Antibody Fv designs against a DUF4296 domain-containing protein from Cytophagales

Target sequence: MFRNHFQSRWWSLLVSGWLMAACTAPEDERPDKLVPTDQMADILTEVHLAEARVSRMALTSIDSSNIVYKRLENQIIKKYQLDTAVYRKSYIFYSSHPREMETIYQQVTKNLQNIISGKTPKKT

Starting Fv (heavy chain H: and light chain L:, each numbered sequentially): VH: QVQLVQSGAEVKKPGASVKVSCKASGYTILVRAIHWVRQAPGQRLEWMGWIIIGDGLTRYSQKFQDRVTITRDTSTTTAYMELSSLRSEDTAVYYCALGQGLIQSAIFAIWGQGTMVTVSS VL: DIVMTQSPDSLAVSLGERATINCKSSQSILLFFIGINQLAWYQQKPGQPPNLLIYWASTRASGVPDRFSGSGSGTDFTLTISSLQAEDVAVYYCHQGYFFYSTFGGGTKVEIK

Backbone model:
């Protein structure tokens, strides 16, 4: 069962790729440098947290919200040592590849749920 | 696939309030924003605000912020838009729309069917 | 608010001819971090919700015919219908989704000449 399932999944992915190519958009725009899906999920988790933080601040102007968000964004860029061009191309690629983007956002959802529930390691 | 199903048409008098519902479903709905957009007859689309169903965070258009309240029920994945102190110019079709994952990048691929709200004396 | 200005307000085009709609934003709508223009185009027919045609200024939404294309950058954006069909009679809206707020253009009514 395990061996047949693994080989079937690998063969199914190849067959599915052909069927997807016949029914969906082409897959030939993968960038040379691509942020891996697990790192992409971590980065997008931080971006969602930054968006939520700005949204909670009840700021009096639209421009104030953008300024605060840009400060938080710069902190994310620094934390992950992001090449912004690589990140941009990766975001565009994943956004046009729904299966991979779904995998990324399943992890983002889990990350955010863990943070909301307080399941980060406690130091006390 | 995500669908947005809205409550039925409403007729209201000036000074009243209206509350429109938008029921959503989908795996990642908790992190995506439900937006509210209205359209008066023959007029442009007007964005009113958004809510994240998962945590209840909201933002409102400056035009509507004093009269609109957007809420949600997480257990039914339903968003609500309440507009108070209704005037005749609030007569419009009210739509909900589903944003992509990031709030900073609003793209509305999925819309509710619309709810006609008529305000007349 | 970011003001979105569409032109023309209405446009009459013969079947099979090109229709061009312009949209200008009052400021740049390029997301700094991602580097993507937050500009979408919608088609709306009477009694229906809007339908997404183009997002990120130039990316065609799934199922949208090849005759629809978007272009532009910064503050100046264009929707082109390369060969107008009868079913393309509608009102077209541009939309900025830049950061936490959205605004729509005034709309362009496209008719058969």
């Amino acid at each position: 069962m395990f061996r047949n399932h693994f080989q079937s999944r690998w063969w199914s992915l190849l067959v599915s790729g052909w069927l997807m190519a016949a029914c969906t958009a082409p897959e030939d725009e993968r960038p040379d440098k691509l942020v891996p899906t697990d790192q992409m999920a971590d980065i997008l988790t931080e971006v969602h947290l930054a968006e939520a933080r700005v949204s909670r601040m009840a700021l009096t102007s639209i421009d104030s919200s953008n300024i605060v968000y840009k400060r938080l964004e710069n902190q994310i860029i620094k934390k992950y040592q992001l090449d912004t061009a690589v990140y941009r191309k990766s975001y565009i690629f994943y956004s046009s590849h729904p299966r991979e983007m779904e995998t990324i956002y399943q992890q983002v959802t889990k990350n955010l749920q863990n943070i909301i529930s307080g399941k980060t390691p406690k130091k006390t | 696939q995500v669908q947005l199903v809205q409550s039925g048409a409403e007729v209201k008098k000036p000074g009243a309030s209206v509350k429109v519902s938008c029921k959503a479903s989908g795996y990642t709905i908790l992190v995506r924003a439900i937006h509210w957009v209205r359209q008066a007859p023959g007029q442009r689309l007007e964005w009113m605000g958004w809510i994240i169903i998962g945590d209840g965070l909201t933002r409102y258009s400056q035009k509507f912020q004093d009269r609109v309240t957007i809420t949600r029920d997480t257990s039914t994945t339903t968003a609500y838009m309440e507009l108070s102190s209704l005037r005749s110019e609030d007569t419009a079709v009210y739509y909900c729309a589903l944003g992509q994952g990031l709030i900073q990048s609003a793209i509305f691929a999925i819309w509710g069917q619309g709810t006609m709200v008529t305000v007349s004396s | 608010d970011i003001v979105m200005t569409q032109s023309p307000d209405s446009l009459a085009v013969s079947l099979g001819e090109r229709a061009t709609i312009n949209c200008k934003s009052s400021q740049s709508i390029l997301l700094f971090f991602i580097g993507i223009n937050q500009l979408a185009w919608y088609q709306q027919k009477p009694g229906q919700p809007p339908n997404l045609l183009i997002y990120w200024a130039s990316t065609r939404a799934s199922g949208v015919p090849d005759r629809f294309s978007g272009s532009g950058s910064g503050t100046d954006f264009t929707l082109t219908i390369s060969s107008l069909q009868a079913e393309d009679v509608a009102v077209y809206y541009c939309h900025q989704g830049y950061f936490f707020y959205s605004t729509f253009g005034g709309g362009t009514k496209v008719e058969i000449k």

All structures and binding outcomes here are computational predictions, and none comes from an assay.

1. H:p.Gly101Ala was predicted to bind about as well as the starting design. In CDR-H3, the glycine had only grazed target His48 and Tyr105. The added methyl group rested against Tyr105, but the pose shifted and H:Tyr27 lost target Gln106, perhaps cancelling any gain. The glycine was kept.

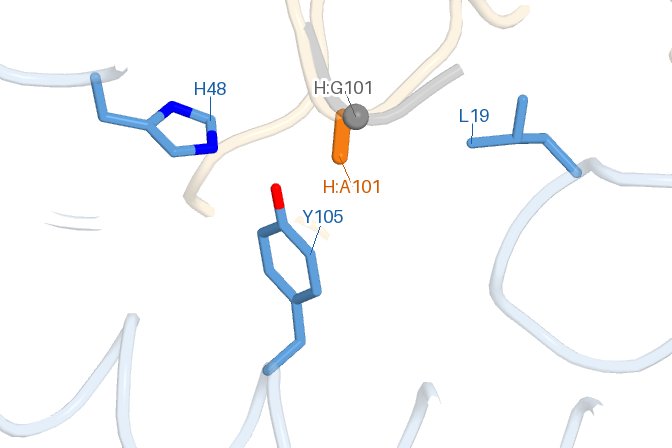
H:p.Gly101Ala near target His48 and Tyr105, with the old binder laid onto the new pose, the old side chain gray, the new one orange and target residues blue. In every panel, a dashed line is a polar contact in that particular model; the description keeps to bonds found in a majority of the models.

2. H:p.Leu102Asn with L:p.Phe100Trp was predicted to bind far worse, and both were dropped. The CDR-H3 leucine had lain against target Val47, His48, Glu51 and Tyr91, and the CDR-L3 phenylalanine against Glu51, Val54 and Ser65. No reliable pose emerged. Asparagine may have been too polar or tryptophan too bulky, but their effects could not be separated.

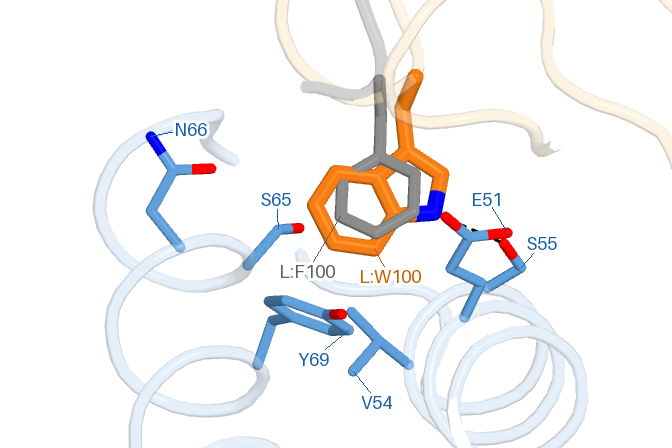
L:p.Phe100Trp with target Glu51, Val54, Ser65 and Tyr69.

3. L:p.Ile34Pro was predicted to bind worse than the starting design and was not kept. The CDR-L1 isoleucine had touched target Tyr91 and hydrogen-bonded through its backbone to Arg88. Proline contacted Tyr87, Arg88 and Tyr91, while the hydrogen bond passed to L:Gly35. Its rigid ring may have bent the loop in a way the extra contact could not repay.

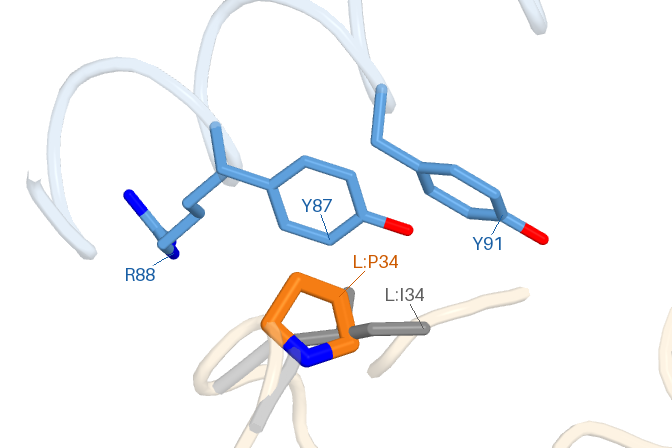
L:p.Ile34Pro with target Tyr87, Arg88 and Tyr91.

4. With H:p.Gln104Glu, predicted binding was far worse. The CDR-H3 glutamine had hydrogen-bonded to target Glu51 and Tyr69, and its backbone also bonded to Glu51. The glutamate design could not be placed with confidence and was discarded. Since the two side chains have nearly the same shape, repulsion from Glu51 was the likely cause.

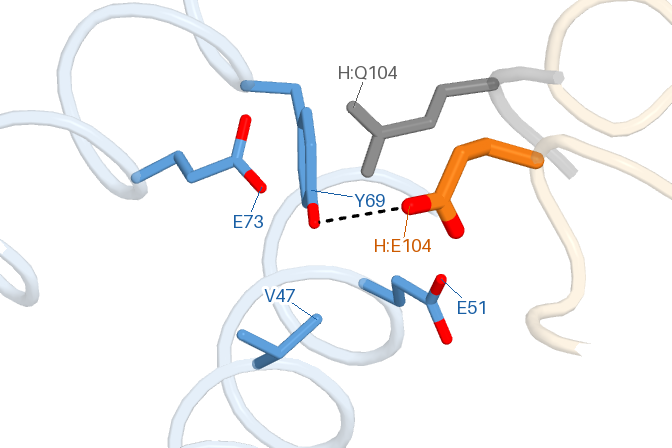
H:p.Gln104Glu with target Glu51, Tyr69 and Glu73.

5. L:p.Phe99Ile was also predicted to bind far worse. In CDR-L3, the phenylalanine had spanned target Asn66 and Tyr69, whereas isoleucine reached only Asn66 in a shifted pose. Both residues are hydrophobic, so the reach and flat face of the ring probably mattered. The phenylalanine stayed.

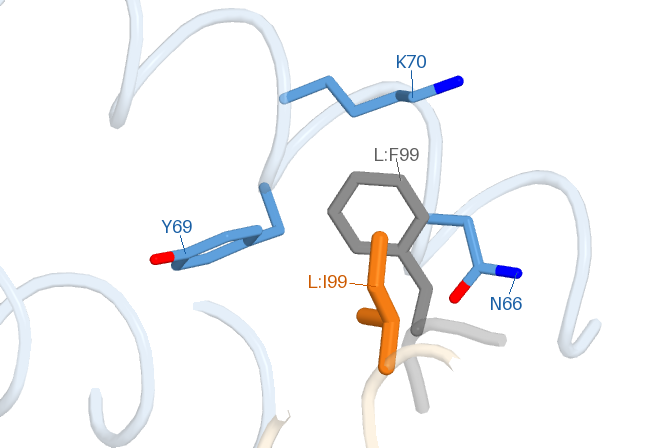
L:p.Phe99Ile with target Asn66, Tyr69 and Lys70.

6. The pair H:p.Gly101Leu and L:p.Tyr98Asp was predicted to bind far worse and was set aside. The glycine had sat lightly by target His48 and Tyr105, and the CDR-L3 tyrosine by Asn66. The new design had no dependable pose. Leucine might have crowded a space that accepted alanine, or losing the tyrosine might have unsettled its loop, but neither was tested alone.

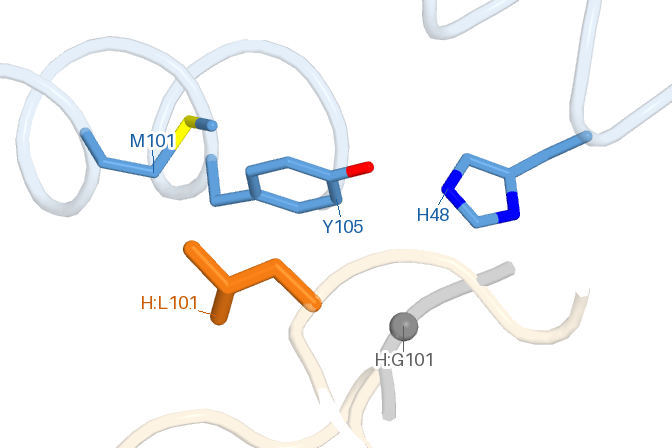
H:p.Gly101Leu with target His48, Met101 and Tyr105.

7. H:p.Arg59Trp made predicted binding far worse. The CDR-H2 arginine had donated a hydrogen bond to the backbone of target Val54, and tryptophan merely leaned on Ser55. A long, flexible donor apparently suited this exposed backbone better than a rigid ring, so the arginine was retained.

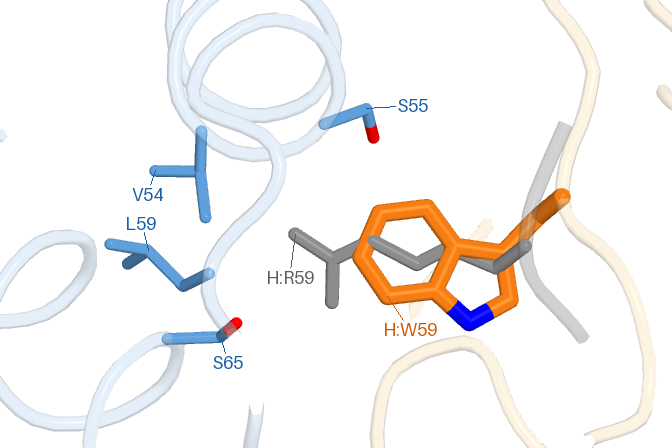
H:p.Arg59Trp with target Val54, Ser55 and Leu59.

8. H:p.Thr28Ser was predicted to bind better and became the best design so far. Both the old and new CDR-H1 residues lay against target Tyr105. The pose moved, and neighboring H:Tyr27 exchanged target Gln106 for Glu102. Removing a methyl group may have let the loop settle differently, though the contacts gave no clear explanation.

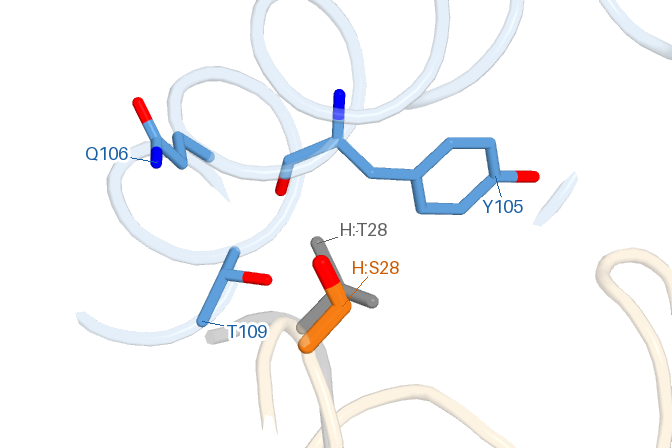
H:p.Thr28Ser near target Tyr105, Gln106 and Thr109, with the old binder laid onto the new pose.

9. H:p.Asp55Glu left predicted binding about level with the best design so far and was not adopted. Either acid in CDR-H2 formed a salt bridge with target Arg56, suggesting that charge mattered more than length. The pose shifted, with L:Ile2 and L:Tyr98 leaving target Ile62 and L:Tyr98 losing a hydrogen bond to Asn66, at no evident net cost.

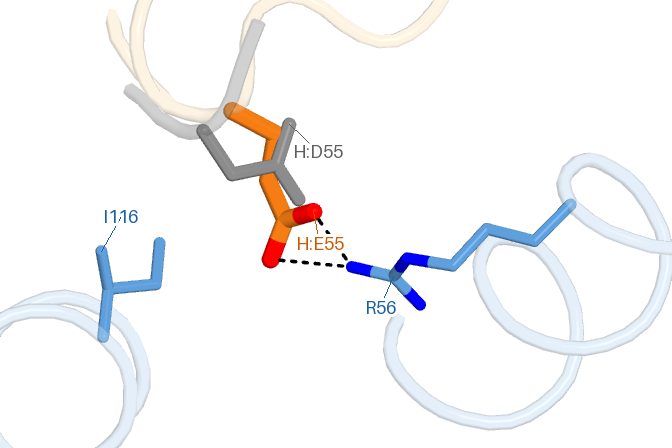
H:p.Asp55Glu with target Arg56 and Ile116.

10. H:p.Tyr27Asn with L:p.Thr59His was predicted to bind better, and both were carried forward. Asparagine kept the tyrosine's contact with target Glu102. In CDR-L2, the threonine had no consistent partner, while histidine brushed target Ala25, Glu27, Asp28 and Ile92. As the pose changed, H:Ser28 left target Tyr105, and H:Val2 and H:Arg32 engaged target Val15 to Gly17, near the N-terminus. Neither mutation could be credited individually.

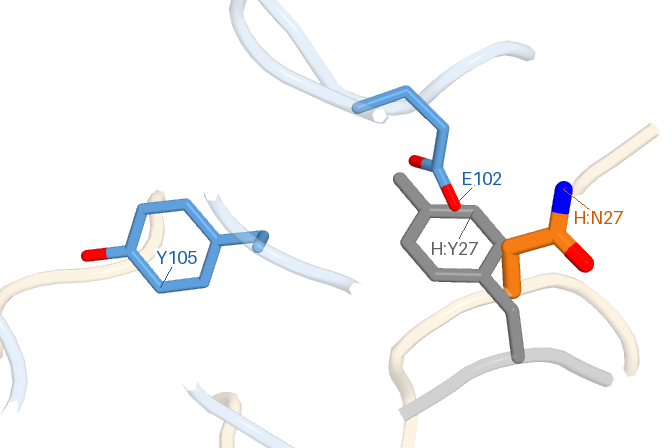
H:p.Tyr27Asn with target Glu102 and Tyr105.

11. L:p.Tyr55Trp was predicted to bind worse than design 10, which was kept. This framework tyrosine had touched target Leu19 and hydrogen-bonded to the backbone of Ala21. Tryptophan instead met Ser95 and Ser96 in an altered pose, and the heavy-chain contacts with target Val15 to Gly17 disappeared. The larger ring, lacking the hydroxyl, may have dislodged that segment.

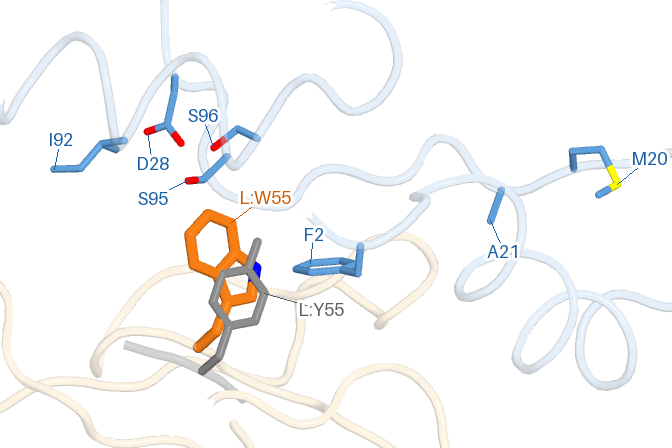
L:p.Tyr55Trp with target Ala21, Ser95 and Ser96.

12. H:p.Ile110Leu made little difference to predicted binding and was not retained. The CDR-H3 isoleucine had contacted target Val15 and Gly17, and leucine kept only Gly17. H:Gln100 gained target Trp18, while H:Gly101 lost a backbone hydrogen bond to His48. Side-chain branching seemed unimportant here.

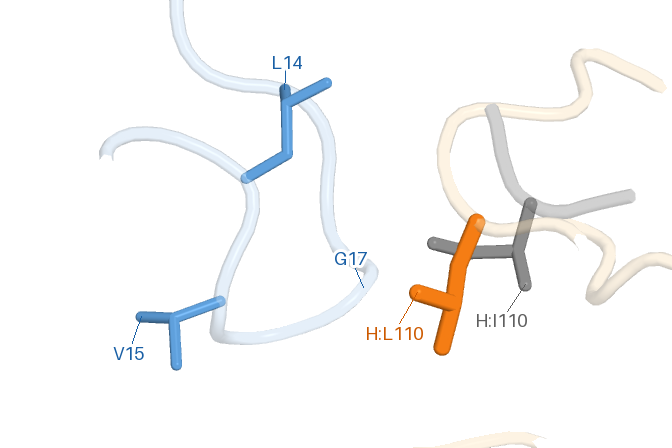
H:p.Ile110Leu with target Leu14, Val15 and Gly17.

13. H:p.Ile103Tyr was predicted to bind far worse and was rejected. The CDR-H3 isoleucine had pressed against target Glu51 and hydrogen-bonded to it through the backbone. With tyrosine, the complex had no convincing arrangement. The ring was plausibly too large to let the loop sit so close to that helix.

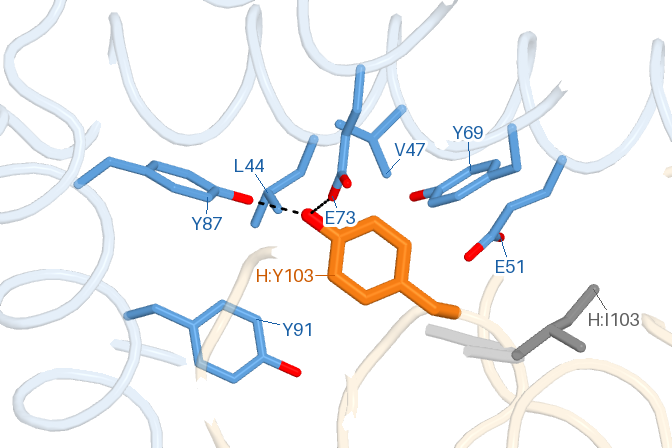
H:p.Ile103Tyr with target Val47, Glu51, Tyr87 and Tyr91.

14. H:p.Gln104Phe was predicted to bind better and replaced design 10 as the best design so far. Phenylalanine gave up the glutamine's side-chain hydrogen bonds to target Glu51 and Tyr69, but kept the backbone bond to Glu51 and packed against Glu51, Val54 and Tyr69. Together with the glutamate result, this suggested a site that accepted neutral residues and rewarded nonpolar surface. H:Asn27 also gained a hydrogen bond to target Glu102, and L:Ile34 and L:Ile36 reached Tyr87 and Arg88, respectively. H:Val2 let go of target Val15 and Ser16, and H:Gly101 lost its bond to His48.

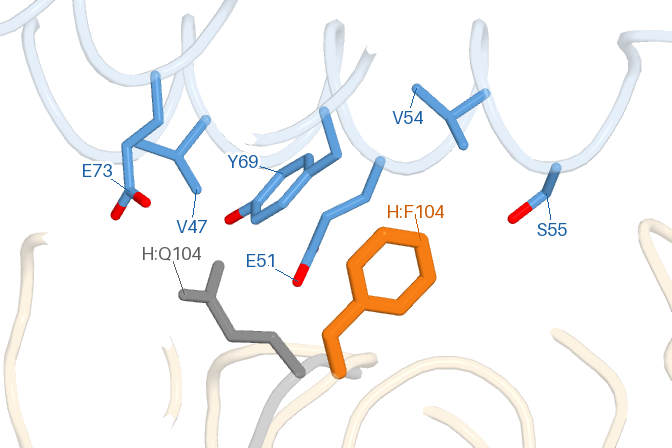
H:p.Gln104Phe with target Glu51, Val54 and Tyr69.

15. Combining H:p.Leu102Gly and L:p.Ile34Pro gave far worse predicted binding, so neither was kept. Leucine had covered target Val47, Glu51 and Tyr91, whereas glycine only skimmed His48 and Glu51. Proline preserved the isoleucine's contacts with Tyr87, Arg88 and Tyr91 but again lacked the hydrogen bond to Arg88. The pose shifted, bringing L:Phe33 onto target Val47 and taking L:Phe99 off Val54. Proline had been unfavorable alone in an earlier background, and the gap left by leucine probably added to the loss.

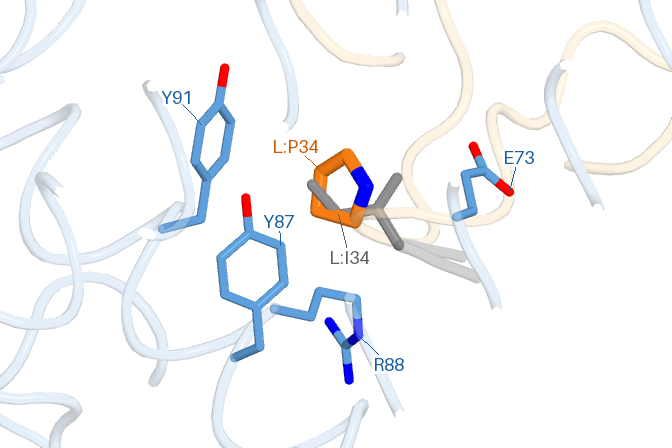
L:p.Ile34Pro with target Glu73, Tyr87, Arg88 and Tyr91.

16. H:p.Ile110Gly was predicted to bind about the same as design 14 and was not taken up. By now the isoleucine had no lasting target contact, and glycine made none either, which fitted the earlier tolerance of leucine. Elsewhere, L:Phe33 traded target Asn74 for Tyr87 and a backbone hydrogen bond to Glu73.

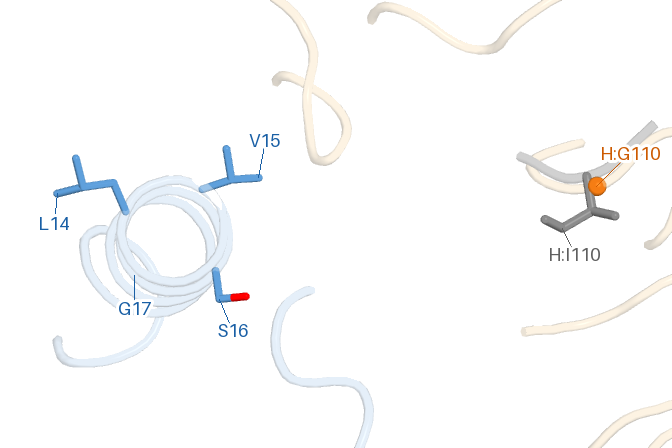
H:p.Ile110Gly with target Leu14, Val15, Ser16 and Gly17.

Design 14 was the best overall, carrying H:p.Tyr27Asn, H:p.Thr28Ser, H:p.Gln104Phe and L:p.Thr59His. It was predicted to bind far better than the starting design, with a confidently modelled interface.

Final sequence: VH: QVQLVQSGAEVKKPGASVKVSCKASGNSILVRAIHWVRQAPGQRLEWMGWIIIGDGLTRYSQKFQDRVTITRDTSTTTAYMELSSLRSEDTAVYYCALGQGLIFSAIFAIWGQGTMVTVSS VL: DIVMTQSPDSLAVSLGERATINCKSSQSILLFFIGINQLAWYQQKPGQPPNLLIYWASHRASGVPDRFSGSGSGTDFTLTISSLQAEDVAVYYCHQGYFFYSTFGGGTKVEIK

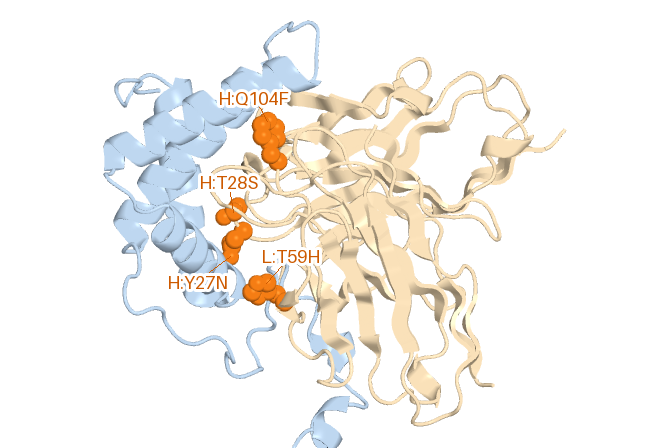
The whole final complex, with the target pale blue, the binder pale orange and the side chains that differ from the start as orange spheres.

The predictions favored a largely hydrophobic binder surface over the target's helices. At its center, H:Leu102, H:Ile103 and H:Phe104 surrounded target Glu51, pairing backbone hydrogen bonds with aliphatic side chains at the first two positions and an aromatic ring at the third. L:Phe99 and L:Phe100 covered the patch around target Val54, Ile62 and Ser65, with L:Phe99 extending to Tyr69. L:Ile34, L:Ile36 and L:Trp56 lay along target Tyr87 to Ser95.

Around this core, the models favored polar partners: an acid at H:55 for target Arg56, arginine at H:59 for the backbone at Val54 or Ser55, and small hydrogen-bonding residues at H:27 and H:28 for Glu102 and the Tyr105 backbone. H:110 was tolerant, and contacts with the target's N-terminal segment came and went.

The predictions argued against negative charge at H:104 beside target Glu51, tyrosine at H:103, tryptophan at H:59 or L:55, proline at L:34 and loss of the ring at L:99. Replacing H:Leu102 with glycine or a polar residue also looked unfavorable, although it was tried only alongside other mutations.